# Mutational analysis of a minibinder against a bacterial Uma2 family endonuclease

The target is a bacterial endonuclease of the Uma2 family, and the sequence used here may represent a single domain of the protein.

Target sequence: MLAPIQHLPPEWLHRISVVQYHRMIAAGVFDEDARVELLEGAIVEVSPHTVAHARIITKLTRLFVTHAPATLVVRPQLPLTLPPYGEPEPDLALVAADEEDRNTGHPEHALLVVEVASHSLAKDRGIKTAIYARHGIEEYWIVNVANQRLEVHRDPLPQEERYRTIIVVRGSESLEPLALPGASVVVEELLG

Starting minibinder, 64 residues: MSEKELAKFLKEKGFSDNQIRLFLMIYKFAEKVGMSEQLIEEVIKHPDIAKINPGAYLLYFILK

Here is the predicted structure of the unmutated complex.
Amino acid sequence: MLAPIQHLPPEWLHRISVVQYHRMIAAGVFDEDARVELLEGAIVEVSPHTVAHARIITKLTRLFVTHAPATLVVRPQLPLTLPPYGEPEPDLALVAADEEDRNTGHPEHALLVVEVASHSLAKDRGIKTAIYARHGIEEYWIVNVANQRLEVHRDPLPQEERYRTIIVVRGSESLEPLALPGASVVVEELLG
Amino acid sequence: MSEKELAKFLKEKGFSDNQIRLFLMIYKFAEKVGMSEQLIEEVIKHPDIAKINPGAYLLYFILK
């Protein structure tokens, strides 16, 4: 989380654009095994994976791949380019196959983004929610490990950088992605 | 400056562990292109900028 800046000229508060970020990657600034993402013009490390985080991603990946038609691609832990100042690396994304087939870079749209929040809840609820809503990501899931619930965001309001609809699901309750009818997630089975 | 000494210096300046790891990657690149002393000088002169977005220092001086 960035500290407040109280005495610096505005021109010193430089947000790194996606273009500049890609130039840094191409120049070899980051170690090859570094896991970084670009959030609102700031380069940050992707949170470390706990065992619980990895198991949840594995379960969701299997479920989504099993139900995905040929028109959808499941992208685990791959970049989503959200210009001009964002390139998050969500834990899972559902992307249209024709968006995946673009040859100009990473996908710039997703039907669903999933973040599994073990140590990253503030980031997932704050800056990432704003980024995804601003870019019209139709559905955004936060798998809240600490509180054992699924927080589902729908109906983005891009200019307000928030979602109009928030559904909290827990225990034996289930929910399926809007883009994958039939891919029902029972929360306690996902988190258990 | 050694990596250990740099990490200690940054910790004393209030960098979090994540900020230190990112800075060390940038510093390693800065050494490779001969800009490491300039990067350290900016941390000394402007620690609040260096903490907020270490990548901005690299961009401001190297990739502009």

The site lies in the N-terminal part of the target. It includes W12, H14 and I16, a helix bearing Q20, R23, M24 and A27, a loop containing G28 to D31 and A34, and G41 with the strand from A42 to E45. All structures and binding outcomes described here are computational estimates, and none has been measured.

In the starting model, binder helix 2 sets L22, M25 and F29 against the target surface around V29 and F30, while binder R21 forms a salt bridge with target E45. Binder N53 hydrogen-bonds to the target backbone, and helix 5 and the tail after it reach toward target I16 and M24. Each mutant is made from, and compared with, the best design so far, called the template.

## 1. L22D

L22D is predicted to weaken binding. In the template, this helix 2 leucine rests against target F30 and I43, whereas the mutant cannot be placed reliably on the target. Aspartate probably suits the spot poorly because its charge would have to shed water to lie against nonpolar side chains. L22 is retained.

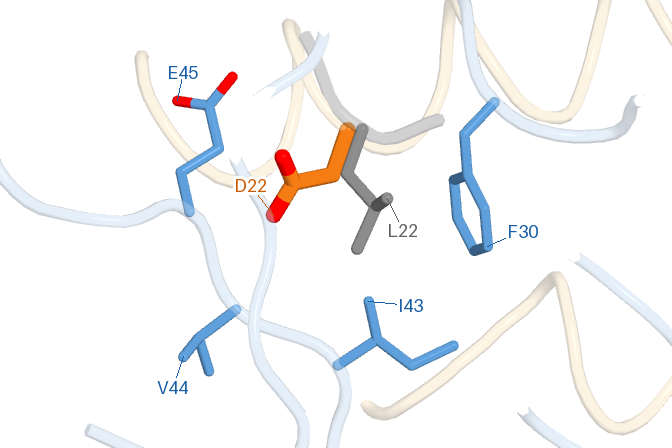
L22D overlaid on the template pose near target F30, I43, V44 and E45, with the old side chain in gray, the new one in orange and target residues in blue. Here and below, any dashes link polar atoms that lie close in one sampled model; the text counts only contacts that most of the models share.

## 2. F29Y

F29Y is predicted to be neutral. The helix 2 phenylalanine contacts target A27, G28 and V29, and tyrosine still meets A27 and V29. The added hydroxyl finds no hydrogen-bond partner on the target, suggesting that the shared ring does the work. The template is unchanged.

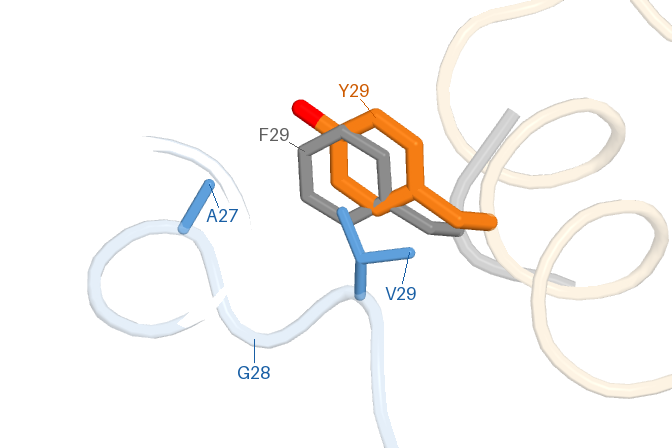
F29Y beside target A27, G28 and V29.

## 3. L63F

Predicted binding is stronger with L63F. Leucine, in the binder's C-terminal tail, touches target M24 and hydrogen-bonds through its backbone to R23. Phenylalanine gives up that bond but spreads across target R23, M24, A27 and V29, and this broader cover of a largely nonpolar patch plausibly explains the gain.

Elsewhere, binder N18, L22 and E42 gain contacts with target E45, V44 and W12, respectively, while the salt bridge from binder K28 to target D31 disappears. The mutant becomes the template.

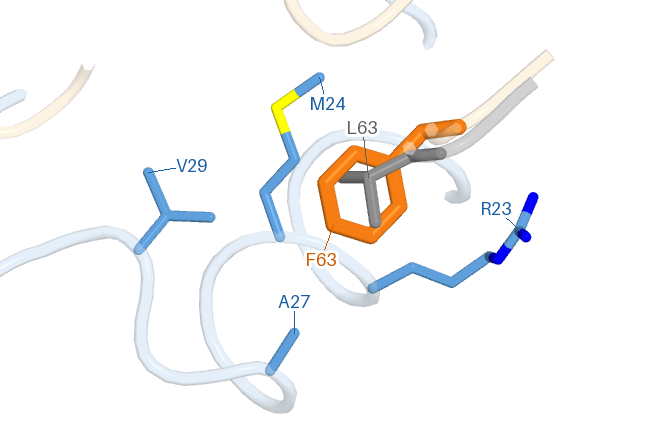
L63F with target R23, M24, A27 and V29.

## 4. F29L, L58V and F63W

Together, F29L, L58V and F63W are computed to be highly unfavorable. All three original binder residues touch target V29, and F29 and F63 also share A27. The mutant has no dependable bound model. Shrinking two side chains while enlarging a third may spoil their joint fit, but the effects cannot be separated. None is kept.

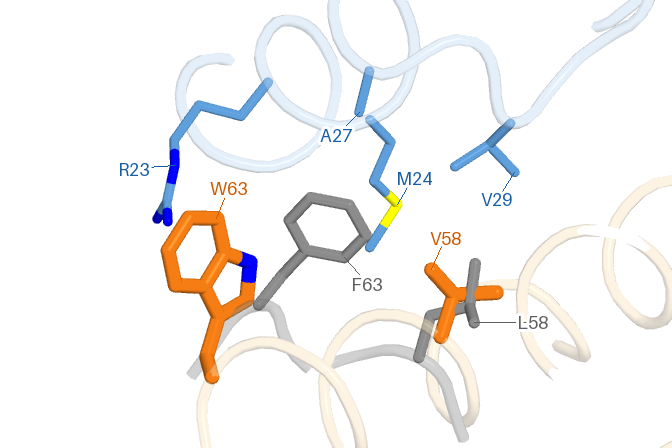
F63W and L58V superimposed on the template pose, with target R23, M24, A27 and V29.

## 5. L22K, I52M and L59M

The combination of L22K, I52M and L59M is predicted to diminish binding greatly. In the template, L22 lies against target F30, I43 and V44, I52 grazes L13 and A42, and L59 meets H14 and Q20. The mutant's placement is too uncertain to assign new contacts. A charge at position 22 is a reasonable suspect, given L22D, although either methionine could contribute. The template stands.

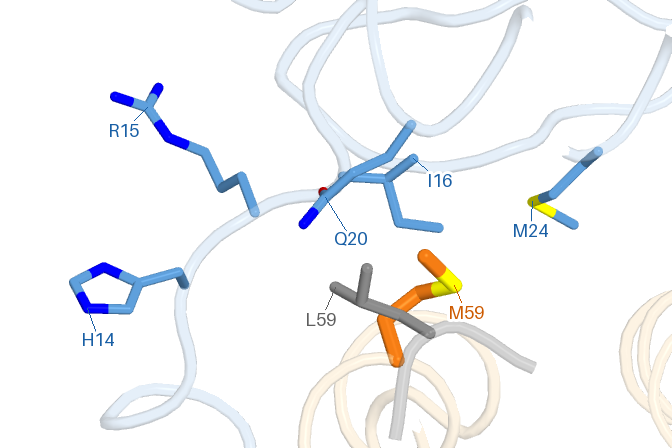
L59M among target H14, R15, I16, Q20 and M24.

## 6. G55F

G55F is predicted to be deleterious. Glycine in helix 5 only brushes target I16, M24 and I43, whereas phenylalanine presses against these and F30. The binder shifts, bringing its A56 to target W12, but binder L22 loses target F30 and I43, and binder N18 loses E45. The ring appears to compete for a surface that L22 already covers. G55 stays.

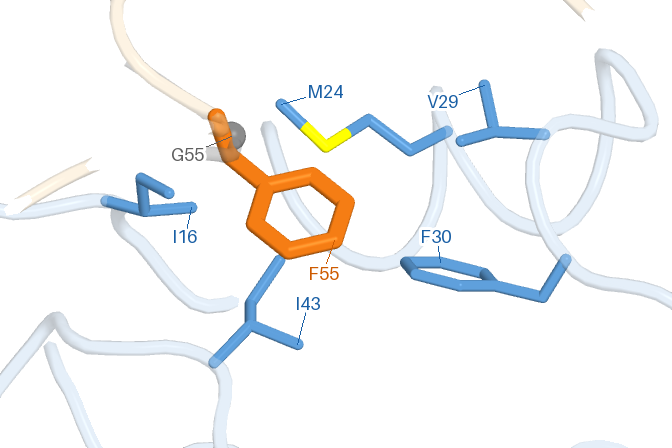
G55F with target I16, M24, V29, F30 and I43.

## 7. N18K, N53D and F63A

With N18K, N53D and F63A, predicted binding is much weaker. In the template, N18 touches target E45, N53 hydrogen-bonds to the backbone of H14, G41 and I43, and F63 covers the patch around M24. No trustworthy pose emerges for the mutant.

Aspartate lacks the amide group with which asparagine donates hydrogen bonds, and alanine removes the ring introduced in mutant 3. Either could be costly, but no mutation is isolated here, and all three are discarded.

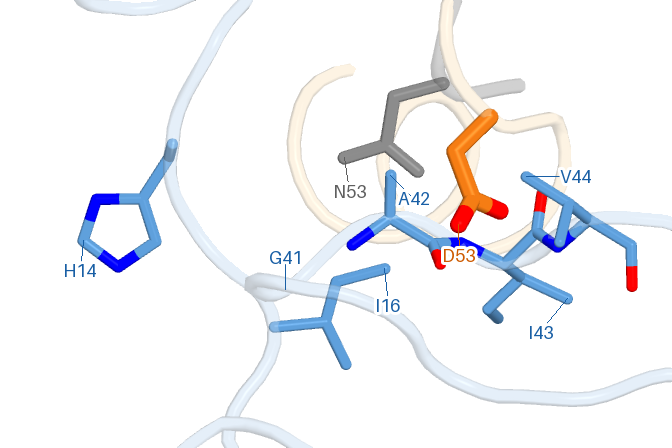
N53D placed on the template pose, near target H14, I16, G41, A42, I43 and V44.

## 8. N18S, Y60E and F61K

N18S, Y60E and F61K together are predicted to boost binding substantially. Serine 18 keeps the contact with target E45 and adds a hydrogen bond to it. In helix 5, Y60 and F61 both lean on target W12 in the template. After mutation, E60 hydrogen-bonds to target H14 and K61 has no persistent partner. Binder A56 also gains target I16, while binder L22 loses V44.

The new hydrogen bonds may help, as may the removal of bulky rings from helix 5, but the credit belongs to the set. All three mutations enter the template.

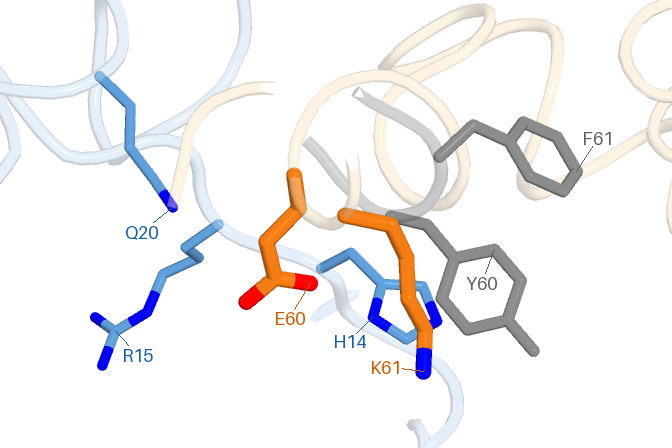
Y60E and F61K near target H14, R15 and Q20, with the previous binder overlaid on the new pose.

## 9. L59A

L59A is computed to be favorable. In the current template, this helix 5 leucine contacts target M24. Alanine instead sits against target I16 and Q20, and its backbone hydrogen-bonds to Q20, so the smaller side chain may let this part of the helix approach more closely. Binder F29 gains target A27, while binder A56 and Y57 lose I16 and H14, respectively. L59A is carried forward.

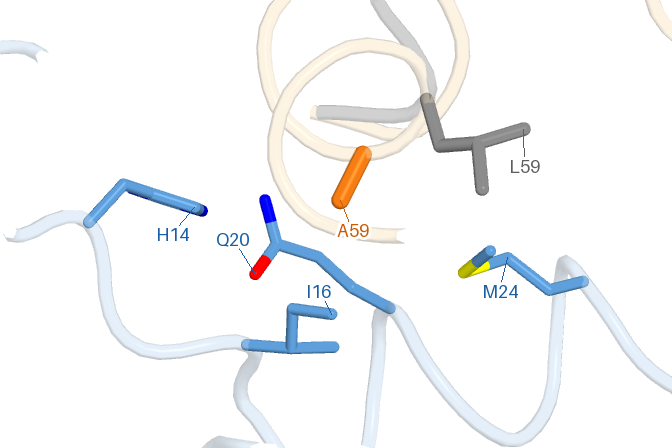
L59A beside target H14, I16, Q20 and M24.

## 10. G55F

On the updated template, G55F is predicted to weaken binding. Glycine's faint contact with target I16 and M24 gives way to ring packing against M24, V29, F30 and I43, and binder A50, A56 and Y57 reach target W12. As in mutant 6, however, binder L22 leaves F30 and I43, a loss that the added contacts apparently fail to repay. The mutation is not adopted.

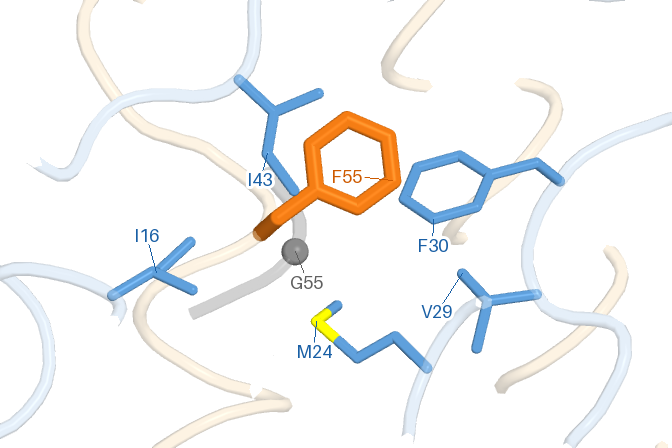
G55F among target I16, M24, V29, F30 and I43.

## 11. L10M, G55F and K64N

The mutant carrying L10M, G55F and K64N is predicted to be strongly deleterious. Position 10, in helix 1, has no lasting target contact with either side chain. F55 again takes target F30 and I43 from binder L22, which now touches E45, and binder N53 loses its hydrogen bond to the I43 backbone. At position 64, a backbone hydrogen bond to target R23 is exchanged for a hydrogen bond to Q20.

The disturbance of N53 may add to the cost of displacing L22, though the individual contributions are unresolved. The template is retained.

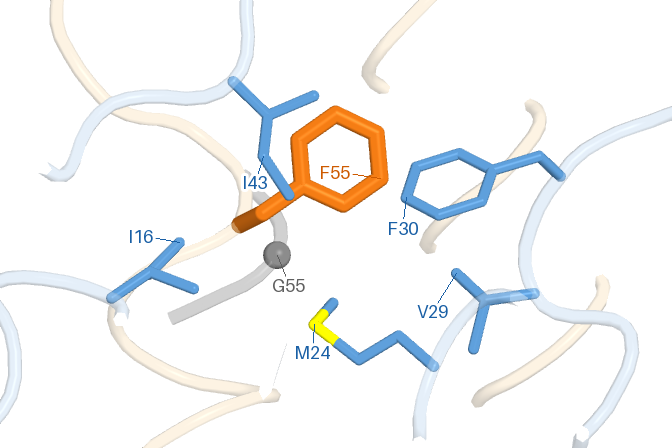
G55F in the triple mutant, with target I16, M24, V29, F30 and I43.

## 12. K64N

K64N alone leaves predicted binding essentially unchanged. The terminal lysine's backbone hydrogen-bonds to target R23, whereas asparagine only skims Q20 and R23. That bond seems to matter little, and K64N by itself is unlikely to account for mutant 11. K64 remains.

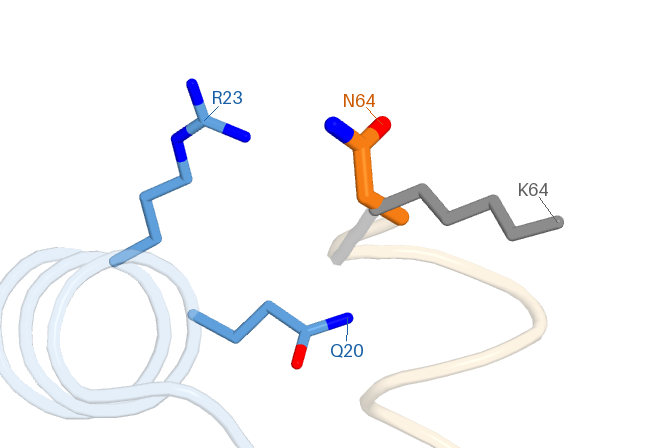
K64N near target Q20 and R23.

## 13. H46Y, I49A and G55F

H46Y, I49A and G55F are jointly predicted to be neutral. Binder H46, in a loop, has no steady partner, but tyrosine reaches target L8, P9 and W12. Alanine 49 keeps the contact with W12 and adds L8, and binder V43 also meets W12. F55 once more displaces L22 from target F30 and I43, this time toward V44 and E45, and binder N53 loses its bond to the H14 backbone.

Added packing around W12 may offset the cost of G55F, but neither accompanying mutation is tested alone. The template does not change.

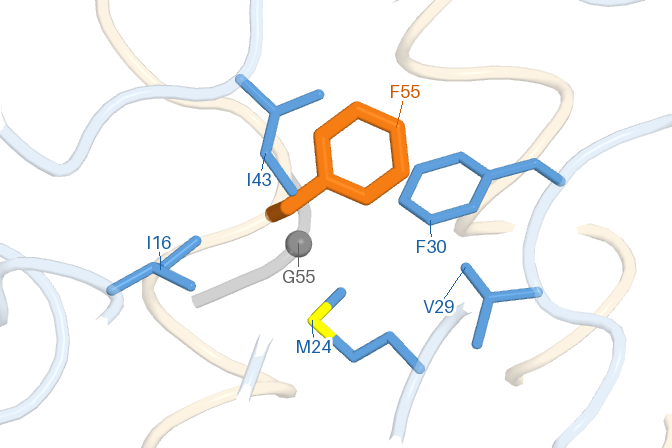
G55F shown against target I16, M24, V29, F30 and I43.

## 14. E42Y

E42Y is computed to make little difference. Neither glutamate nor tyrosine at this helix 3 position holds a stable contact with the target, consistent with a residue now outside the interface. E42 is kept.

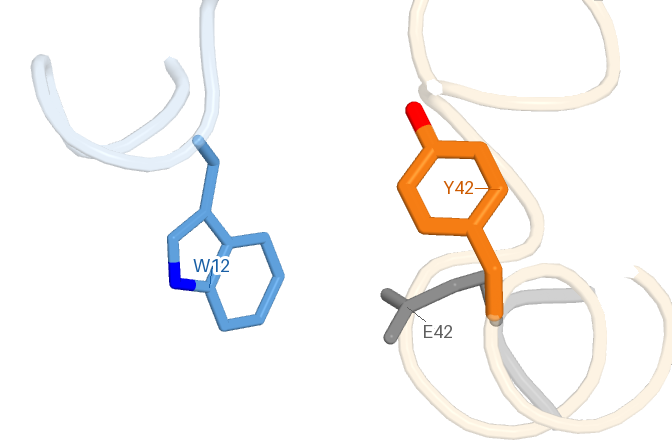
E42Y and target W12.

## 15. I49S

Predicted binding is about the same with I49S. The helix 4 isoleucine rests on target W12, which serine scarcely reaches. This nonpolar contact therefore appears dispensable, although the template keeps I49.

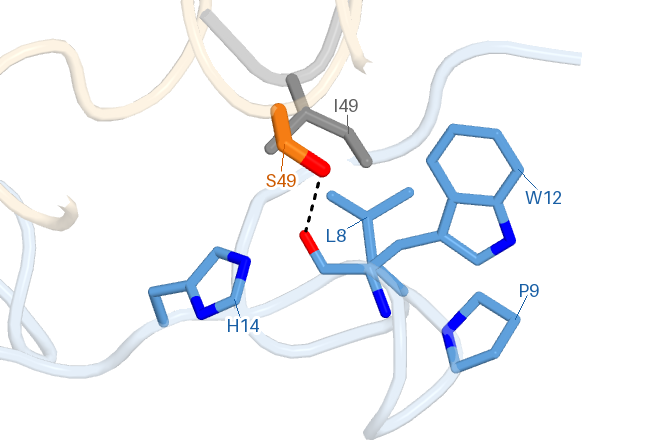
I49S with target L8, P9, W12 and H14.

## 16. I52A

I52A is predicted to be neutral. Isoleucine in helix 4 contacts target L2 and I5, while alanine makes only a glancing contact with A42. The target's N-terminal loop may be too mobile for packing there to contribute much. The mutation is not carried forward.

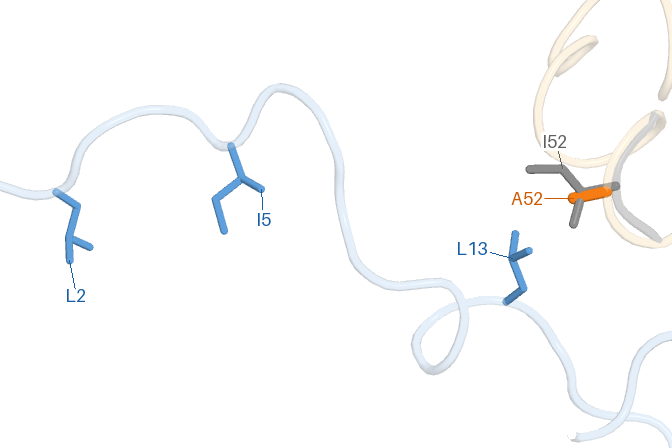
I52A near target L2, I5 and L13.

## 17. K64Q

K64Q has no appreciable effect on predicted binding. Glutamine preserves the hydrogen bond to target R23, which comes from the binder backbone, and the lysine's charge appears unnecessary. The template is unchanged.

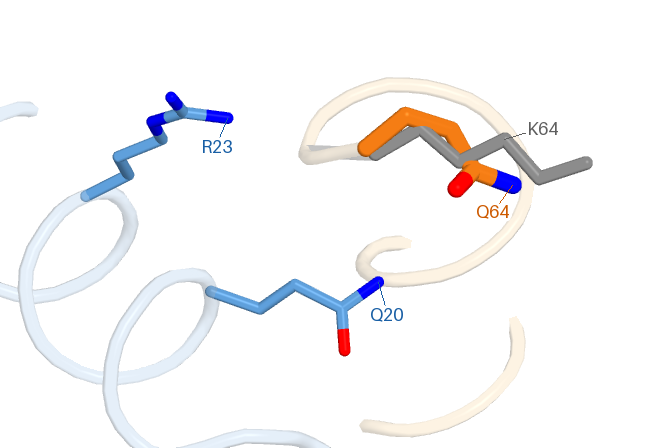
K64Q beside target Q20 and R23.

## 18. I49Q

I49Q is computed to be neutral. Packing against target W12 is replaced by contact with L13 and a hydrogen bond to its backbone. The exchange brings no evident advantage and, like I49S, points to a tolerant position. I49 is retained.

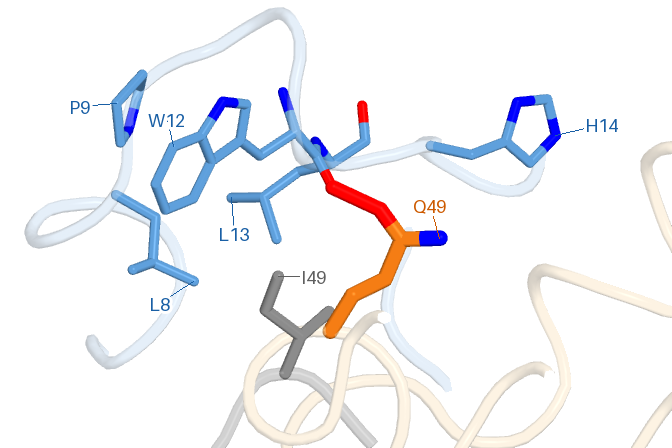
I49Q with target L8, P9, W12, L13 and H14.

## Best design and target preferences

The best design comes from mutant 9 and carries N18S, L59A, Y60E, F61K and L63F. Its predicted binding is much stronger than that of the starting design, and its interface is modelled with confidence.

Final sequence: MSEKELAKFLKEKGFSDSQIRLFLMIYKFAEKVGMSEQLIEEVIKHPDIAKINPGAYLAEKIFK

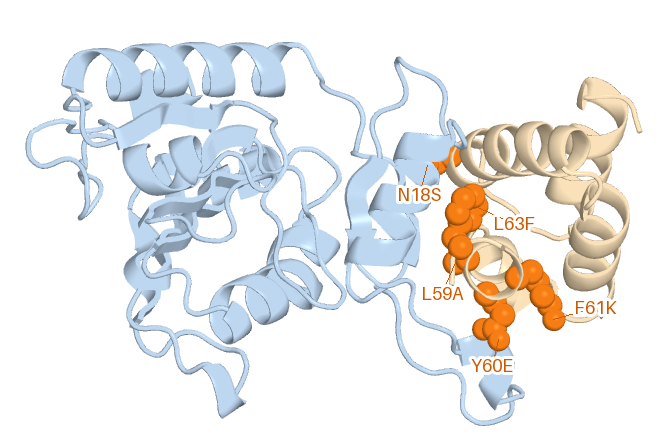
The whole final complex, with the target in pale blue, the binder in pale orange and side chains that differ from the start as orange spheres.

The predictions favor a nonpolar center, with binder L22 on target F30 and I43, M25 on F30, D31 and A34, and aromatic rings at positions 29 and 63 around target A27 and V29. Phenylalanine is preferred to leucine at 63, and either phenylalanine or tyrosine serves at 29. Along helix 5 they favor small side chains, with glycine at 55 and alanine at 59.

Polar contacts border this center in the model. Binder N53 bonds to the target backbone, and S18 and R21 engage target E45, although none is tested alone. S18, E60 and K61 are favored as a group, even though the last two are not among the final model's contacts. Binder positions 42, 49, 52 and 64 tolerate the single substitutions tried.

The predictions argue against a charge at position 22, most clearly aspartate, and against a large ring at 55, which displaces L22 and at best breaks even alongside other mutations. Combined mutations that disturb N53 or the packing around F63 also fare poorly. Overall, they favor extending cover of the target's nonpolar patch while leaving L22 seated on F30 and I43.